# A minibinder on the helical face of CbiX

The starting design was a 69-residue helical minibinder lying against a largely helical surface of CbiX, a cobalamin biosynthesis protein from Betaproteobacteria. All structures and changes in binding described here came from computation, with none measured by experiment.

Target sequence: MNAILFFCHGSRDPQWRVPFEQILADFRSMHVTKLAELAFLEFMTPEFDPAVESLITQGATSIRVIPLFLAQGAHTRRDLGDLLEAASLTHPNVRFSVAPAIGEIDSIRSAISSWVAGQV

Starting design: QHAREEAEAEARKAEILRYLRRLLGDSRFYRAIERLANRMEPRNFVRLYERLRRRGVSPEEMGERLRRQ

A model of the two together, with the target as the first chain:
């Protein structure tokens, strides 16, 4: 079964998670048959590995990671790479893949520009 | 603090690799694990190694999984 793992930074500010939780909720409501979870790199739960295990428990055999970053530095890119390699070694019968960070997607940037145009 | 934590992770990684070299020799399994350790952040490698050991994954099985990737 194919699953989606949304992945983002965490924060010590508890309000930080709200927009990411809304993204997950919207996805689940629009795609009720898809497995999806949200994980945080740091400071908030669930972290990457527990979220992966939750999806596997729900029956995932393929997990695609969606990095919810507008911009991604070398350090974050390395950490995500390490997490993916570790997950593959821990769960050798599950396929892992990663999408480009959301800010690298043309249609997403176009949506941002369209919304911003309405603010002037 | 960050520099101190990085030094600690490097030291622990070195300990793990020395132990594995003694256990596995210069085997294909050891070399696969060493390559993994050298491409990961040290802290992430240490966390992974300890997790796999807690799950009962032997060093030989770790090497085997890496060779299959």
């Amino acid at each position: 079964m194919n699953a989606i793992l949304f992945f983002c930074h965490g924060s010590r500010d508890p309000q930080w998670r709200v927009p990411f939780e809304q993204i997950l909720a919207d996805f689940r409501s629009m795609h009720v048959t898809k497995l999806a979870e949200l994980a945080f790199l740091e400071f908030m739960t669930p972290e990457f590995d527990p979220a992966v295990e939750s999806l596997i428990t729900q029956g995932a055999t393929s997990i695609r990671v969606i990095p919810l970053f507008l911009a991604q530095g070398a350090h974050t890119r390395r950490d995500l790479g390490d997490l993916l390699e570790a997950a593959s070694l821990t769960h050798p019968n599950v396929r892992f893949s990663v999408a480009p960070a959301i800010g690298e997607i043309d249609s997403i940037r176009s949506a941002i520009s369209s919304w911003v145009a309405g603010q002037v | 603090q960050h520099a101190r934590e990085e030094a600690e992770a490097e030291a622990r990684k070195a300990e793990i690799l020395r132990y594995l070299r003694r256990l596995l020799g210069d085997s294909r399994f050891y070399r696969a694990i060493e390559r993994l350790a050298n491409r990961m952040e040290p802290r992430n490698f240490v966390r992974l190694y300890e997790r796999l050991r807690r799950r009962g994954v032997s060093p030989e099985e770790m090497g085997e999984r890496l060779r299959r990737q």

The binder's third helix crossed the site, placing N44 against target D79 and D82, L48 on target A86 and L52 on target T90. Its R51 and R55 formed salt bridges with target D49 and E53, respectively. In the preceding loop, binder M40 and E41 met target D82 and R78, while R39 of the second helix paired with target E85. Binder L36, R65, L66 and Q69 gathered around target L89.

## The loop beside the target's aspartates

The first step, E41→Q in the binder's loop, scored above the starting design. Glutamate had formed a salt bridge with target R78. Glutamine gave this up but still rested against R78, kept the backbone hydrogen bond to target D82 and added a hydrogen bond to target D79. Beside these aspartates, a neutral amide able to donate hydrogen bonds probably fitted better than another negative charge. This variant became the working design.

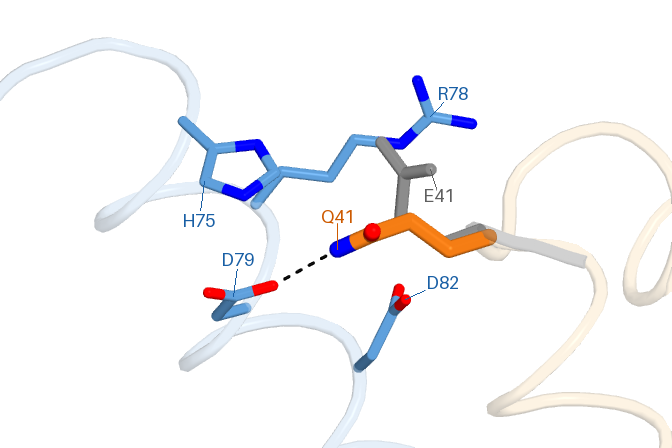
Binder E41→Q, with the old side chain in gray, the new one in orange and target H75, R78, D79 and D82 in blue. Only one of the repeated predictions is pictured each time, with dashes for its possible hydrogen bonds; a bond that most other predictions lack is treated as absent in the text.

Combining Q41→N with R65→H in the fourth helix gave a far poorer predicted binder, with no reliable placement on the target. Asparagine shortened the amide that had reached target D79, and histidine replaced an arginine that had lain on target L89 and P92 and hydrogen-bonded to the L89 backbone. Lost reach at either site could have been responsible.

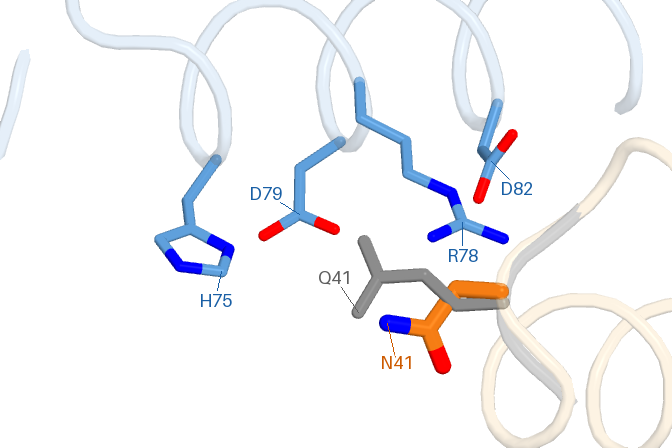
Binder Q41→N beside target H75, R78, D79 and D82.

## The third helix and its flanks

N44→T ranked far worse than the working design and left the binding geometry uncertain. The binder's asparagine had both touched and hydrogen-bonded to target D82. Threonine branches immediately beside the backbone, which may have strained the third helix while offering too little reach toward the target.

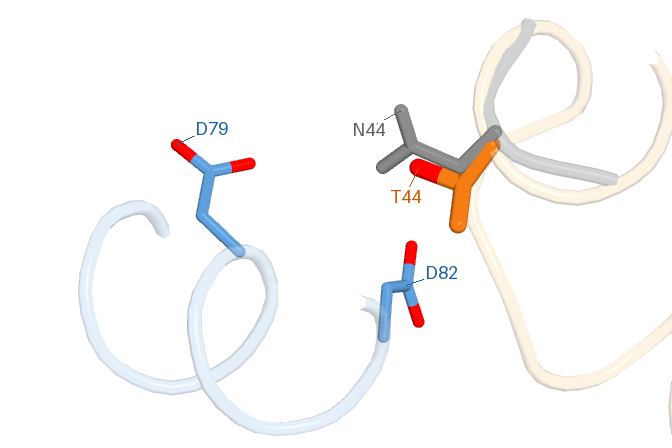
Binder N44→T, overlaid on the earlier design's pose, near target D79 and D82.

The next step joined N44→E to R55→I, both in the third helix, and came out far behind in the prediction. No convincing complex emerged. Glutamate would have brought a negative charge up to target D82, while isoleucine could not reproduce the arginine's salt bridge with target E53. Either was a plausible cause, but their effects could not be separated.

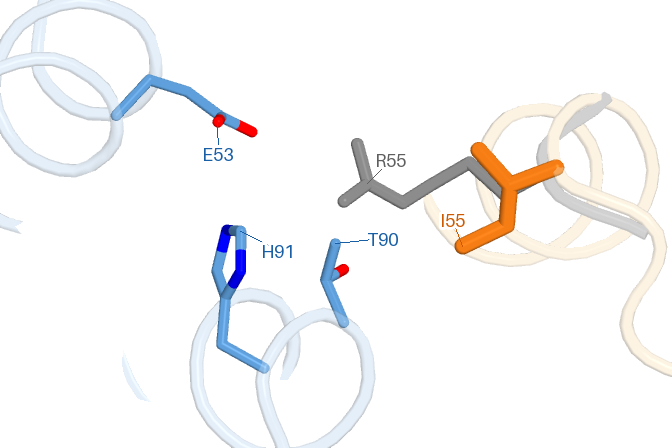
Binder R55→I, overlaid on the earlier design's pose, near target E53, T90 and H91.

With L52→Y, the design scored far below the working design and could not be positioned with confidence. This third-helix leucine had nestled against target L89 and T90. A larger, rigid ring ending in a hydroxyl probably did not fit the space it occupied.

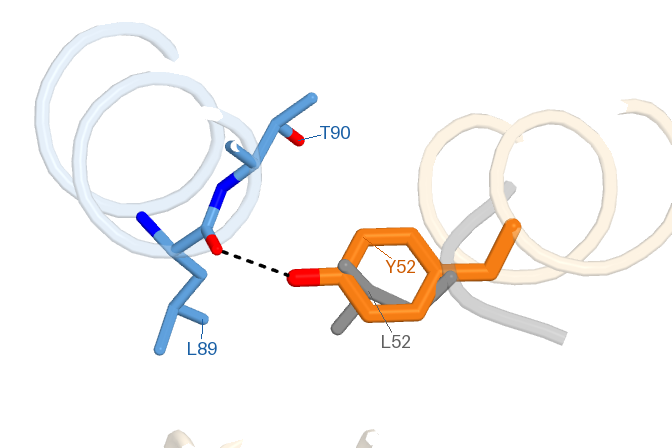
Binder L52→Y beside target L89 and T90.

L48→I, one helical turn away, was predicted to destabilize the complex. Isoleucine sat on target A86 as leucine had, but elsewhere binder L36 lost its contact with target L89. Moving the side-chain branch toward the backbone may have shifted how the helices settled, even though size and hydrophobicity were preserved.

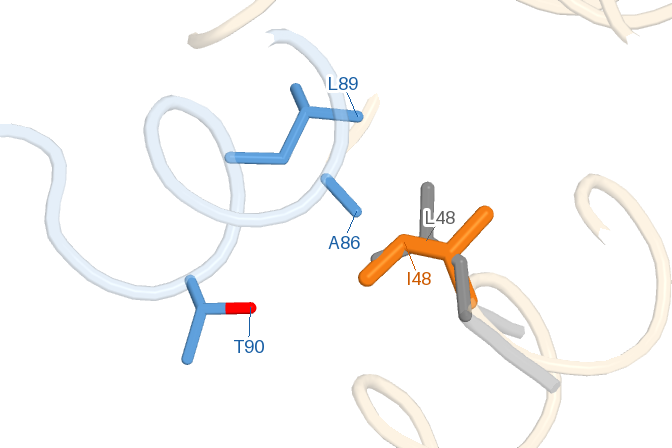
Binder L48→I beside target A86, L89 and T90.

Pairing N44→E with Q69→E at the binder's C terminus ranked far worse, and no dependable arrangement was found. Binder Q69 had only grazed target E85, S88 and L89, whereas N44 had hydrogen-bonded to target D82. Both substitutions added negative charge near target carboxylates. Repulsion at position 44 would fit both pairs containing N44→E, although that substitution was never tested alone.

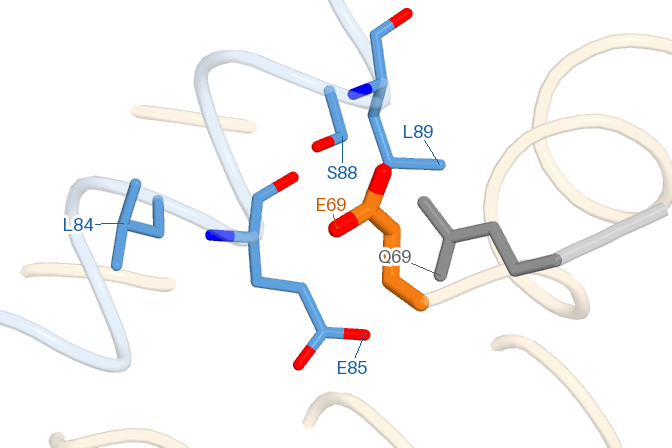
Binder Q69→E, overlaid on the earlier design's pose, near target L84, E85, S88 and L89.

R39→M in the second helix, together with L48→Q in the third, produced a much poorer predicted binder. Its position on the target was unresolved. Methionine removed the charge that had paired with target E85, and glutamine put a polar amide where leucine had covered target A86. Either loss, or both, could have mattered.

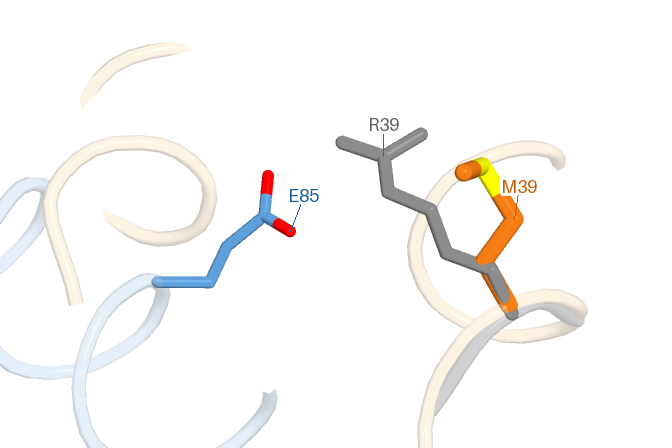
Binder R39→M, overlaid on the earlier design's pose, near target E85.

R68→Q, in the binder's fourth helix, scored about level with the working design. Neither side chain made a lasting contact with the target, which probably explained the indifference to losing this charge. The substitution was not carried forward.

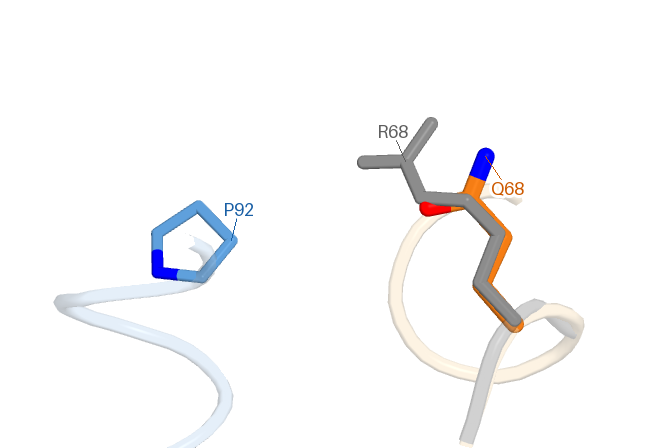
Binder R68→Q, shown with target P92.

## Around the target's acidic patch

Back in the binder's loop, Q41→S came out behind in the prediction. Serine retained the backbone hydrogen bond to target D82 but lost the packing against target R78 and the hydrogen bond to target D79. Binder M40 gained a backbone hydrogen bond to target R78 and a contact with target A86, apparently too little to make up for the longer side chain.

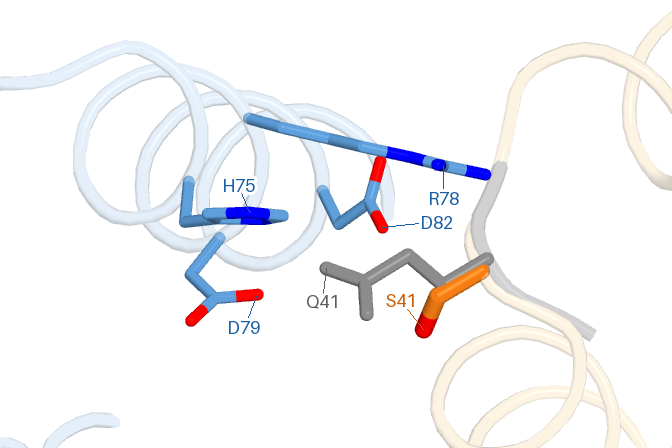
Binder Q41→S beside target H75, R78, D79 and D82.

N44→Y, in the third helix, was predicted to stabilize the complex. Tyrosine gave up the asparagine's hydrogen bond to target D82 and instead lay across target D79, D82 and L83. Its binder neighbors also gained contacts: M40 touched target E85, Q41 made a further hydrogen bond to target D82, and R43 formed a salt bridge with target D79. The broad ring probably helped seat this whole region, since even acidic side chains have carbon atoms to pack against. Y44 joined Q41 in the working design.

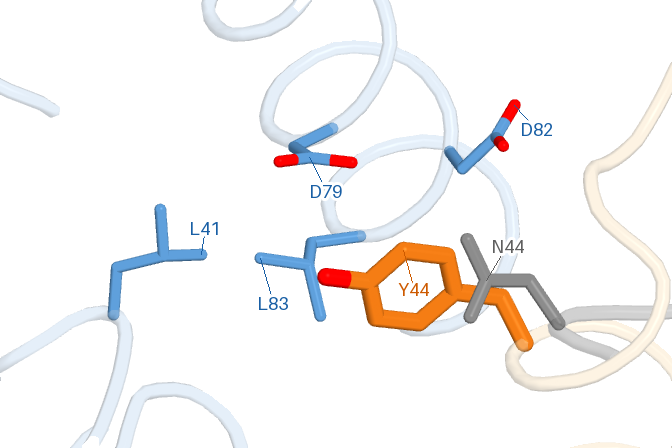
Binder N44→Y among target L41, D79, D82 and L83.

Against this new working design, R39→W ranked far worse. Tryptophan leaned from the second helix onto target D82 and E85, but the arginine's salt bridge with E85 was gone. Aromatic packing had seemed useful at binder position 44, yet here it apparently could not replace a complementary charge.

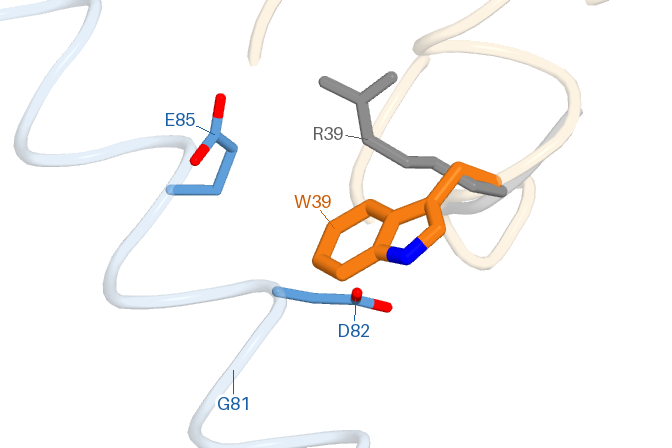
Binder R39→W beside target G81, D82 and E85.

R39→P also scored far below the working design, with no trustworthy bound structure. Proline could not form the salt bridge to target E85. Because it lacks a backbone amide hydrogen and restricts the chain's shape, it may also have distorted the second helix just before the contact loop.

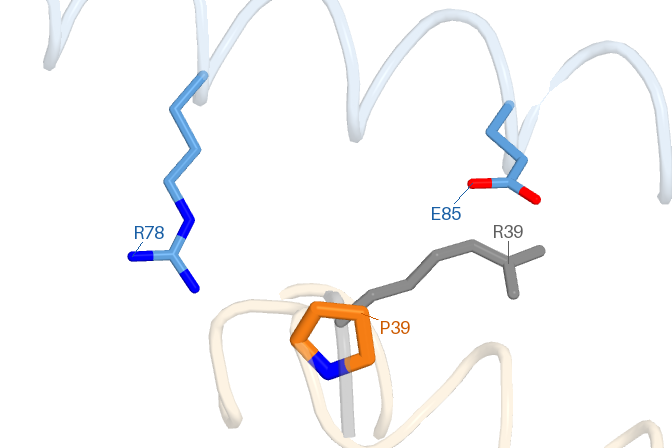
Binder R39→P, overlaid on the earlier design's pose, near target R78 and E85.

The loop substitution Q41→D fell far behind in the prediction and yielded no well-defined complex. Glutamine had rested on target R78 and hydrogen-bonded to target D79 and D82. Aspartate was shorter and, when charged, had no side-chain hydrogen to donate, so it probably exchanged those bonds for repulsion.

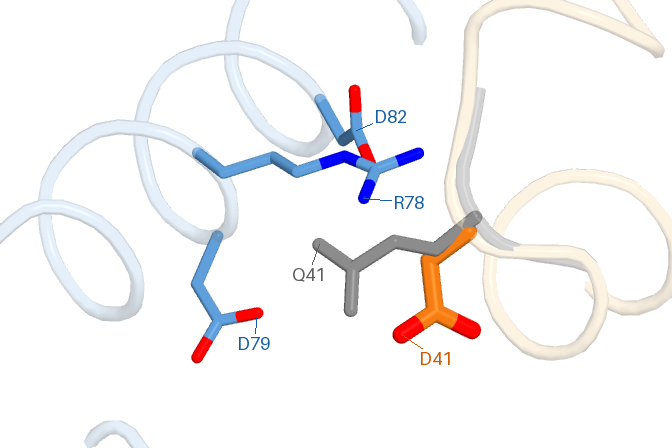
Binder Q41→D, overlaid on the earlier design's pose, near target R78, D79 and D82.

Together, L36→F and Y44→R made a far poorer predicted binder whose placement remained in doubt. Phenylalanine enlarged a second-helix residue that had touched target E85, and arginine replaced the ring spanning target D79, D82 and L83. Crowding or lost packing may have outweighed any attraction to the aspartates, but the paired change did not show which substitution was responsible.

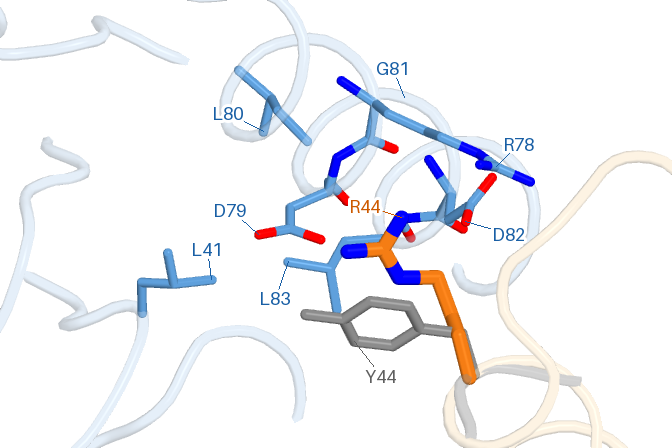
Binder Y44→R, overlaid on the earlier design's pose, near target L41 and the stretch from R78 to L83.

Q41→S, tried again with Y44 now present, ranked far worse. Serine hydrogen-bonded to target D82 and kept the backbone bond there, and binder Q69 gained a contact with target L89. The contacts with target R78 and D79 were again lost. The two serine steps together suggested that engaging D82 alone could not match glutamine's wider reach.

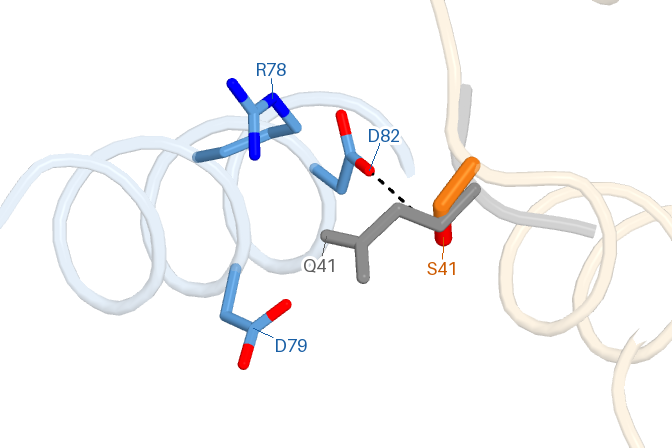
Binder Q41→S beside target R78, D79 and D82.

## The fourth helix and target L89

V46→A in the third helix, combined with L66→I in the fourth, came out ahead in the prediction. Neither valine nor alanine at position 46 touched the target consistently. Isoleucine preserved the leucine's contact with target L89, and binder Q69 settled onto that same residue. A small repacking within the binder was possible, but the contacts explained little and neither substitution could be credited alone. Both entered the working design.

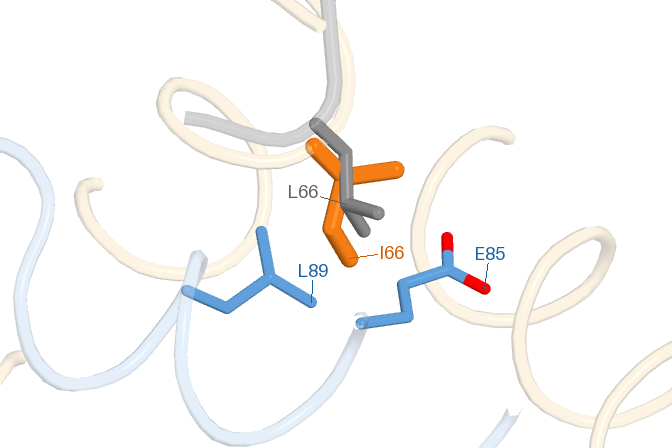
Binder L66→I beside target E85 and L89.

R65→L scored below that design. From the fourth helix, arginine had stretched over target L89 and P92 and hydrogen-bonded to the backbone of target L89 and T90. Leucine merely brushed L89. It probably lacked both the length and the hydrogen-bond donors needed to engage the carbonyls at the end of the target helix, and R65 was retained.

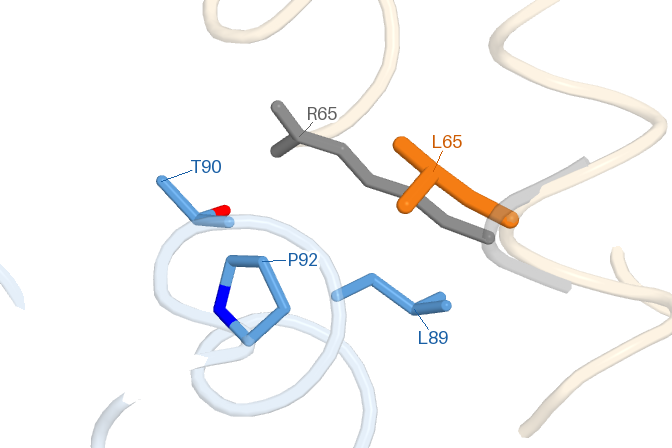
Binder R65→L beside target L89, T90 and P92.

## The interface as a whole

The best design overall carried E41→Q, N44→Y, V46→A and L66→I. It ranked far better than the starting design, and its interface was predicted with confidence.

Final design: QHAREEAEAEARKAEILRYLRRLLGDSRFYRAIERLANRMQPRYFARLYERLRRRGVSPEEMGERIRRQ

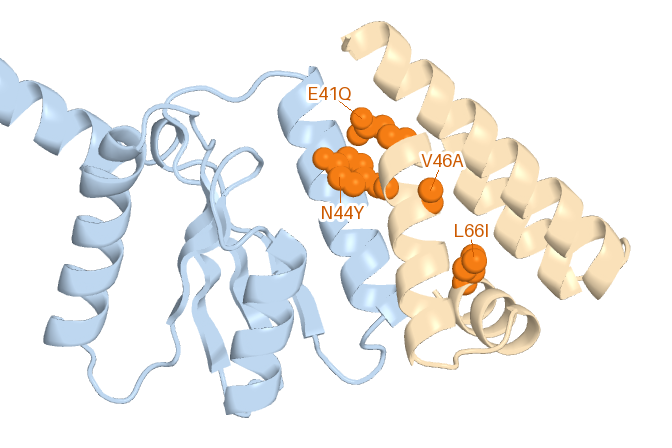
The whole final complex, with the target in pale blue, the binder in pale orange and the side chains that differ from the start as orange spheres.

At the target's acidic patch, the predictions favored a long, neutral hydrogen-bond donor at binder position 41 and a broad aromatic side chain at 44. Glutamine reached target R78, D79 and D82, while tyrosine covered both aspartates and target L83. Arginine was preferred at binder position 39, opposite target E85, and at 65, where it reached the target backbone. Binder R43, R47, R51 and R55 added modelled salt bridges to target D79, D49 and E53, although none was tested in isolation.

Over target A86, L89 and T90, the predictions favored closely fitting aliphatic side chains: leucine at binder positions 48 and 52, with L36 and I66 alongside, the latter tested only together with A46. They argued against serine or an acid at binder position 41, threonine and probably an acid at 44, isoleucine at 48, a bulky ring at 52, and giving up the arginines at 39 and 65.